Designing an antibody against ribosomal protein uL24

Our target is uL24, a protein of the large ribosomal subunit, from the Methanomicrobiales. The site is a surface of strands and adjoining loops, with charged, polar and hydrophobic side chains.

Here is the target sequence: MVRIVSKQPRKQRKARYNAPNHTRGRFLSAALSPELRGKYNSRRTRVVKGDTVKVLRGDFAGDEGVVDAVDMKACRLVVHGVMVTKADGTEVPRPVDPSNVQITKLNLKDKLREERLGGGA

We start from this antibody Fv: VH: EVQLQQSGAELVKPGASVKLSCKASGYTSAIKKIYWVKQRPGQGPEWIGEINLENGKTKFNEKFKSKATLTVDKSSSTAYIQLSSLTSEDSAVYYCSSPDNERYTIGVLDYWGQGTTLTVSS VL: DVVMTQTPKFLLVSAGDRVTITCKASQSLRSYLAWYQQKPGQSPKLLIYYASTRHTGVPDRFTGSGYGTDFTFTISAVQAEDLAVYFCQQSYTSRLTFGGGTKLEIK

Folding the sequences together gives this model.
Amino acid sequence: MVRIVSKQPRKQRKARYNAPNHTRGRFLSAALSPELRGKYNSRRTRVVKGDTVKVLRGDFAGDEGVVDAVDMKACRLVVHGVMVTKADGTEVPRPVDPSNVQITKLNLKDKLREERLGGGA
Amino acid sequence: EVQLQQSGAELVKPGASVKLSCKASGYTSAIKKIYWVKQRPGQGPEWIGEINLENGKTKFNEKFKSKATLTVDKSSSTAYIQLSSLTSEDSAVYYCSSPDNERYTIGVLDYWGQGTTLTVSS
Amino acid sequence: DVVMTQTPKFLLVSAGDRVTITCKASQSLRSYLAWYQQKPGQSPKLLIYYASTRHTGVPDRFTGSGYGTDFTFTISAVQAEDLAVYFCQQSYTSRLTFGGGTKLEIK
Repeated sequence: MVRIVSKQPRKQRKARYNAPNHTRGRFLSAALSPELRGKYNSRRTRVVKGDTVKVLRGDFAGDEGVVDAVDMKACRLVVHGVMVTKADGTEVPRPVDPSNVQITKLNLKDKLREERLGGGA
Repeated sequence: EVQLQQSGAELVKPGASVKLSCKASGYTSAIKKIYWVKQRPGQGPEWIGEINLENGKTKFNEKFKSKATLTVDKSSSTAYIQLSSLTSEDSAVYYCSSPDNERYTIGVLDYWGQGTTLTVSS
Repeated sequence: DVVMTQTPKFLLVSAGDRVTITCKASQSLRSYLAWYQQKPGQSPKLLIYYASTRHTGVPDRFTGSGYGTDFTFTISAVQAEDLAVYFCQQSYTSRLTFGGGTKLEIK
């Protein structure tokens, strides 16, 4: 089946938003830290719940946190500790774009994930 | 082993300022932030704020924002809290503490200093 | 700020008794709740984090459970060395808050 890639920006944004969940993994990938890149010979991987990430840019640059949730539809991450304070003083999560984070620790409870990252010795 | 060594007890007069220290030693790569906690007798602890040892970025409990100033000396791995305009309400034990960065759990306090007793008395 | 209501304030029990302490939060914490032990004259010691995960070296008699707003800490068979103040602490928000503590004494 031939995939059609539109070059119109509006159509590209709509296609990304409406993509089936199994294809959204490309939008949920984040860079690995230099240490992890050396260990696993990969530059990026899909972020999963339980990974630890460092925010690279924006108001929360430098903060690290565990990924509490992955929003597959919005292609955003809920990172523990990345929150905004509302006017009434309560704090709510501020979702983070995967392009703005770096994975510093991997959740390896799934042994197949480690195998896929390593690709062999 | 990670250790947080705090400065000794202080007895000060109302209106004065005091600066307390917390030195990290041992396996210090496990420590990226120092949290400060106030505990008065018979009461639960109160979080004062935190400082990131790499970049000096701070966060404060609003209650303490005008009372406390947090600083760090990176070369000695020492964090400081300065308390200003002291009153009897500031008499407490002050702890420094830190999460274990390698286990990484924000706000879970793995390591604690021994505490510094501050007494504000006229 | 998240208010942590801890009960009871005081327990007097016999060695071997089962102890239950509760902590209720003013909003959901999911699992971001920890329990600490503070023996007389000492700094706090982490016992349990993520509501139910025992910290390294903590005896099996200490357990935690709960999710959301209601959390329970249990000592299955109290020993004399467990005399301490116990308190919960939430880390869901950046503005950490603690329970008022439970003083445990043994007859």

Every structure and outcome that follows is computed, and none is measured. Antibody residues carry H: for the heavy chain or L: for the light, numbered sequentially along each chain. Residues without a prefix, such as the histidine H80, belong to the target.

With H:K59R/H:G107L, the modelled complex seems more tightly bound than the start. In CDR-H2, lysine only grazes D63, whereas arginine forms a salt bridge with it. In CDR-H3, glycine has no steady contact, whereas leucine rests against H80. H:K33 also gains a bridge to D63. Charge pairing and added packing could each help, and we carry both substitutions forward.

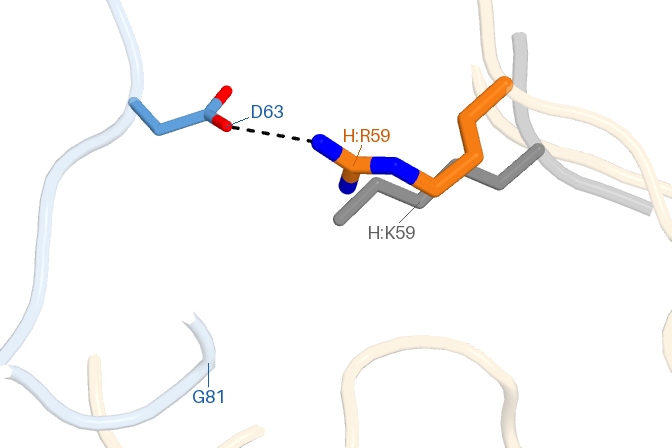
H:K59R is shown beside D63 and G81, with the old side chain gray, the new one orange and target residues blue. Here and below, any dashes link polar atoms that lie close in one sampled model; some don't hold up in repeat predictions, and the text doesn't count them.

Swapped into the best design so far, L:S91T boosts predicted binding, so we keep it. Both residues hydrogen-bond to H80 through their backbone, and elsewhere L:V2 now touches E91. Branched threonine may steady CDR-L3, but its own contacts do not explain the gain.

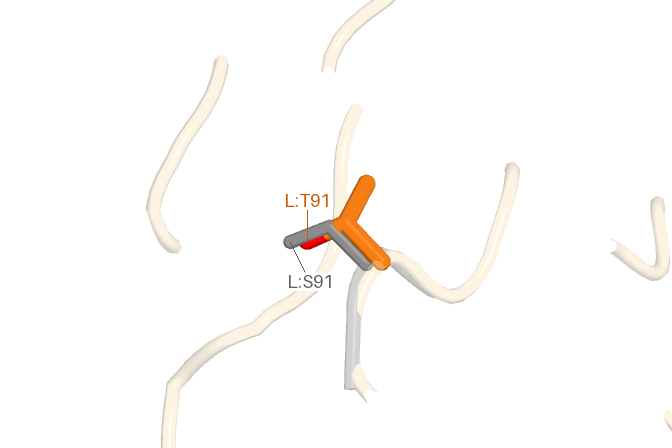
L:S91T is shown with no target residue near enough to draw.

For H:R59Y/L:Y92S, binding is expected to fall sharply relative to the best design so far. Tyrosine at H:59 still touches and hydrogen-bonds to D63, but cannot pair with its charge. Serine at L:92 scarcely reaches M83, where the ring used to lie. Either loss could be responsible, and we drop both substitutions.

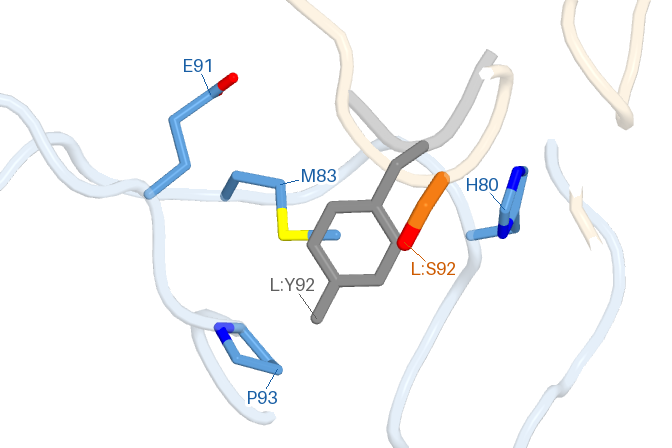
L:Y92S is shown with H80, M83, E91 and P93.

Modelling suggests that with H:K57R/H:N101G the antibody roughly retains its affinity. Arginine gives up the lysine's hydrogen bonds to the backbone of G58 and D59, and glycine loses a faint touch on K105. Those contacts appear dispensable here, but with nothing gained we leave the design as it is.

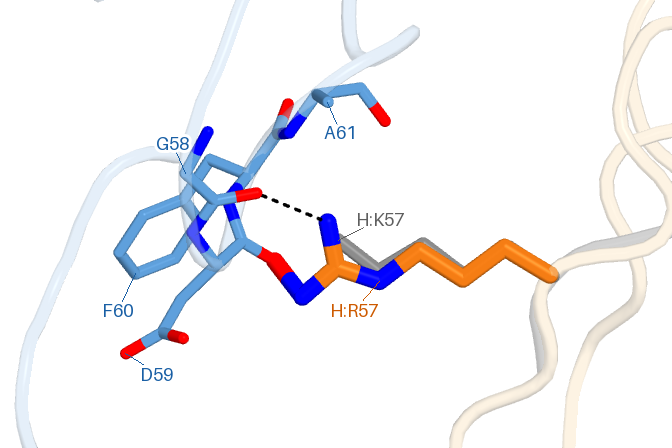
H:K57R is shown beside G58, D59, F60 and A61.

The H:Y104R/L:R95Y mutant shows poorer predicted binding and is set aside. In CDR-H3, tyrosine lies against E64 and hydrogen-bonds to it, while arginine settles beside the positively charged K105. In CDR-L3, losing arginine removes a salt bridge to E91. The bridge from H:K32 to E64 also goes, so weaker engagement of these glutamates is a plausible cause.

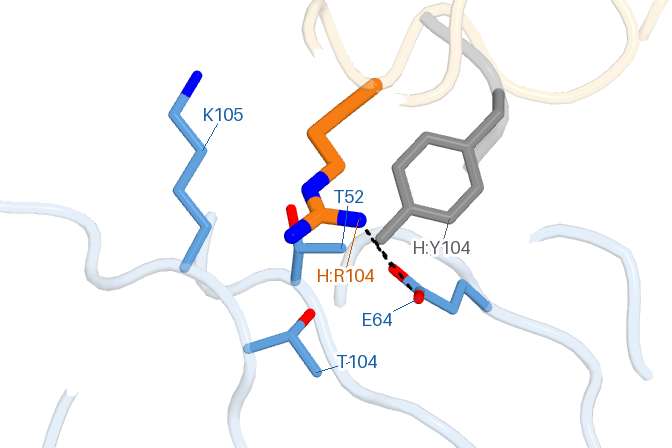
H:Y104R is shown with T52, E64, T104 and K105, the old binder overlaid on the new pose.

With L:T93A/L:S94R, the modelled complex seems more tightly bound, and we keep the pair. Alanine preserves the threonine's contact with E91. Next door, serine only brushes G81, but arginine lies against it, forms a salt bridge with D63 and hydrogen-bonds to the backbone of E64, H80 and G81. A long, positive hydrogen-bond donor suits an acid surrounded by carbonyls, although neither substitution is tested alone.

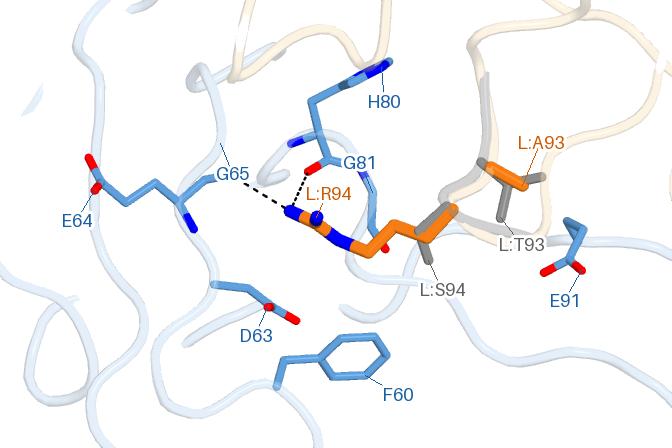
L:T93A/L:S94R is shown with F60, D63, E64, G65, H80, G81 and E91.

Placed in the best design so far, L:A93Y severely impairs predicted binding. Tyrosine keeps the contact with E91 and adds M83, and its neighbours gain backbone hydrogen bonds to E91. Across the interface, however, H:R59 loses its bridge to D63, and H:Y104 and H:T105 come away from E64. The bulky ring may shift how the antibody sits, adding local contacts at the heavy chain's expense. Alanine stays.

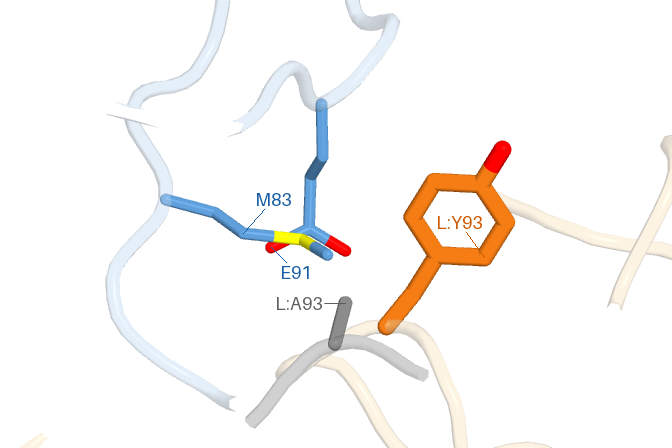
L:A93Y is shown beside M83 and E91.

For L:R30Y/L:Y32F, in CDR-L1, binding is expected to stay about level with the best design so far. The arginine's salt bridge and the tyrosine's hydrogen bond to D68 both disappear, while phenylalanine maintains the ring contact with H80. Perhaps D68 contributes little, or perhaps removing a positive charge near K49 offsets the loss. We do not adopt the pair.

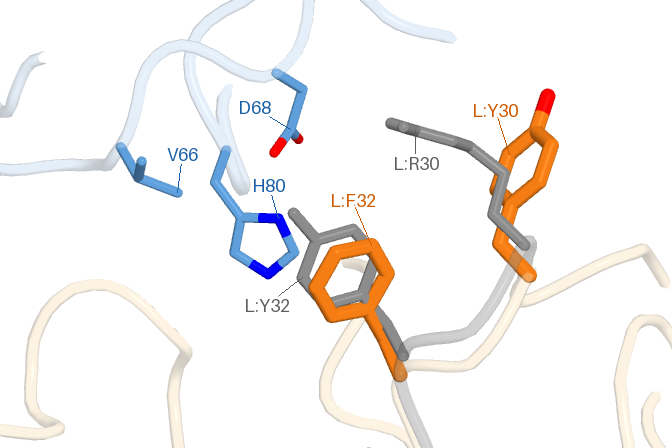
L:R30Y/L:Y32F is shown with V66, D68 and H80.

Modelling suggests that with H:I106F/L:Y92L the antibody gains affinity. Isoleucine in CDR-H3 only skims V66 and H80, whereas phenylalanine spreads over T52, E64 and G65. Since glycine leaves the strand exposed, a flat ring may fit well there. H:Y104 moves from E64 to T52 and K105, and leucine at L:92 maintains the contact with M83. Both substitutions go forward.

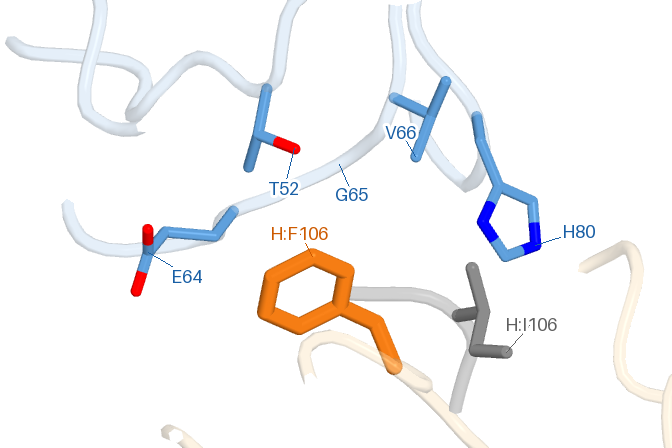
H:I106F is shown with T52, E64, G65, V66 and H80, the old binder overlaid on the new pose.

The H:F106I/L:L92I mutant shows poorer computed binding, so we discard it. Back at H:106, isoleucine leaves the patch around G65 for H80, and H:Y104 returns to E64. At L:92, isoleucine still meets M83. This supports a role for the phenylalanine ring, though the altered branching at L:92 could also matter.

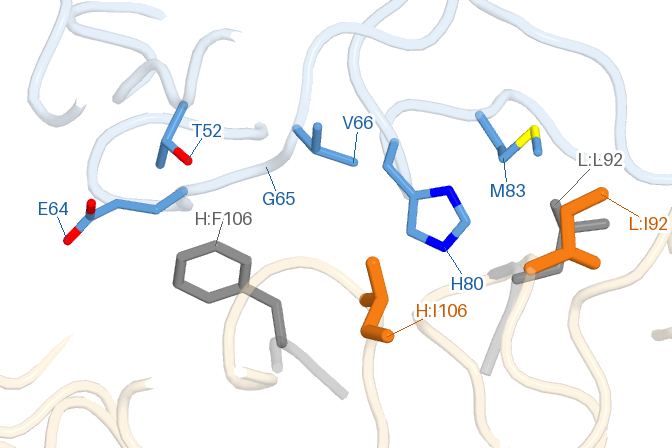
H:F106I/L:L92I is shown with T52, E64, G65, V66, H80 and M83.

With H:N52R/L:A93P, the modelled complex seems far more loosely bound. Beforehand, the CDR-H2 asparagine lightly touches G62 and the alanine sits against E91. Afterwards, the antibody cannot be placed reliably, so contacts offer no explanation. Arginine might crowd the interface, or proline might distort CDR-L3. We keep neither.

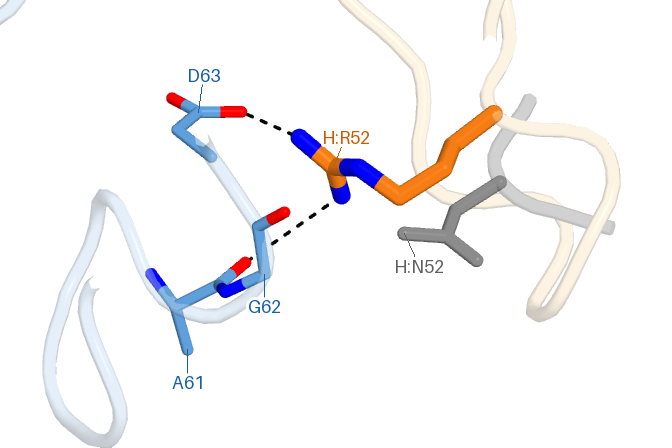
H:N52R is shown near A61, G62 and D63.

Introduced into the best design so far, H:N101K impairs predicted binding. Asparagine just reaches E64, and lysine, despite its complementary charge, finds no steady partner. Other heavy-chain residues gain contacts with E64, but H:Y104 and H:F106 both leave T52, and H:Y104 also leaves K105. The cost may therefore come from rearranging CDR-H3. Asparagine stays.

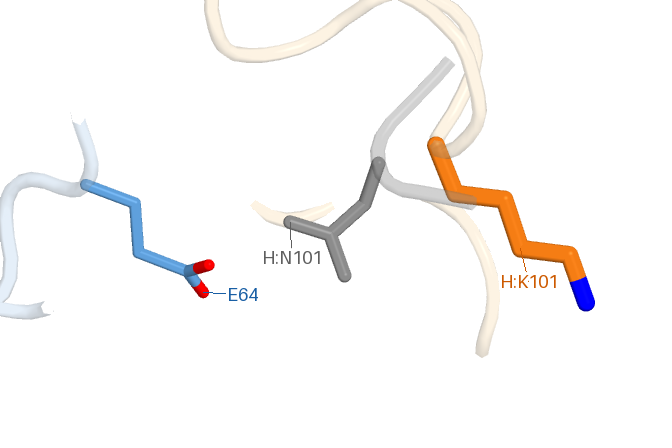
H:N101K is shown beside E64.

For L:T91N, binding is expected to stay roughly level, and we retain threonine. The hydrogen bond to H80 survives, as is reasonable for a bond made by the backbone. Elsewhere, H:E54 loses its salt bridge to K54 with no evident penalty.

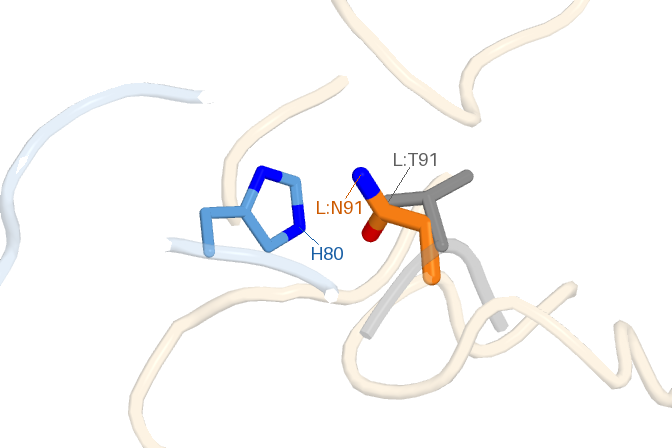
L:T91N is shown beside H80.

Modelling suggests that with L:Q27V/L:L92Q the antibody loses a great deal of affinity. In CDR-L1, glutamine touches E91 and hydrogen-bonds to its backbone, while the shorter, nonpolar valine does neither. At L:92, polar glutamine hardly engages M83, where leucine was seated, and H:L107 also loses H80. Either substitution could account for the drop, and both are rejected.

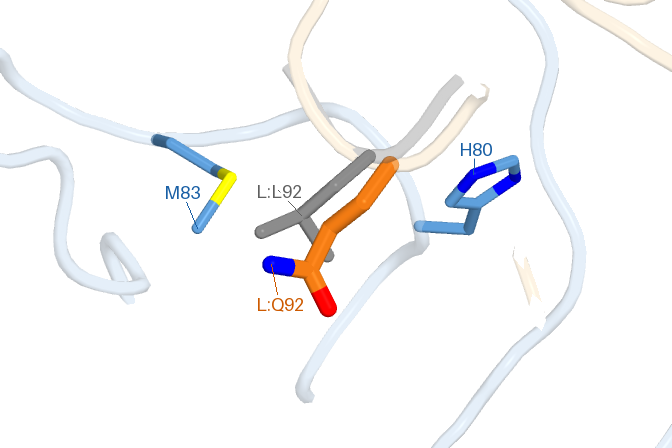
L:L92Q is shown with H80 and M83.

The best design overall therefore carries H:K59R/H:I106F/H:G107L and L:S91T/L:Y92L/L:T93A/L:S94R. It is predicted to bind far better than the start, with a confidently modelled interface.

Here is its sequence: VH: EVQLQQSGAELVKPGASVKLSCKASGYTSAIKKIYWVKQRPGQGPEWIGEINLENGKTRFNEKFKSKATLTVDKSSSTAYIQLSSLTSEDSAVYYCSSPDNERYTFLVLDYWGQGTTLTVSS VL: DVVMTQTPKFLLVSAGDRVTITCKASQSLRSYLAWYQQKPGQSPKLLIYYASTRHTGVPDRFTGSGYGTDFTFTISAVQAEDLAVYFCQQTLARRLTFGGGTKLEIK

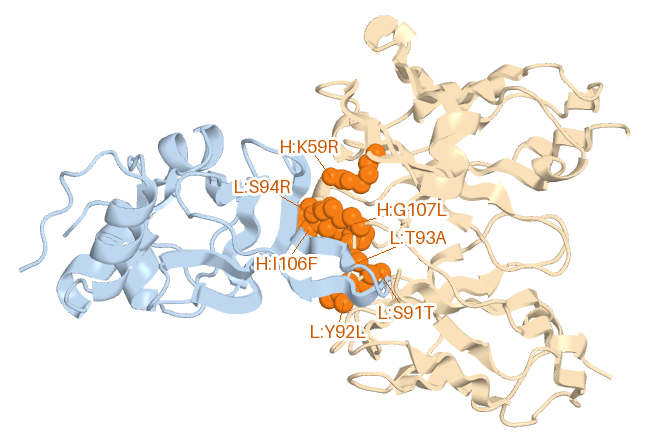
The whole final complex is shown with the target pale blue, the antibody pale orange and side chains that differ from the start as orange spheres.

So what does this target want? The predictions favor positive side chains around D63, supplied by H:K33, H:R59 and L:R94, with the arginines also bonding to target backbone. They favor an aromatic ring at H:106 over T52, E64 and G65, tyrosine beside it at H:104, leucine at H:107 against H80, and a hydrophobic residue such as leucine at L:92 against M83. Around E91, they favor keeping L:Q27 and L:R95, with a small alanine at L:93. At L:91, threonine is preferred to serine, and asparagine does about as well as threonine.

Most of these preferences come from paired substitutions, so individual credit is uncertain. The clearest things to avoid are tyrosine at L:93 and lysine at H:101. The predictions also caution against small or polar replacements for leucine at L:92, and against combining arginine at H:52 with proline at L:93. Judge each new contact by what happens across the whole interface.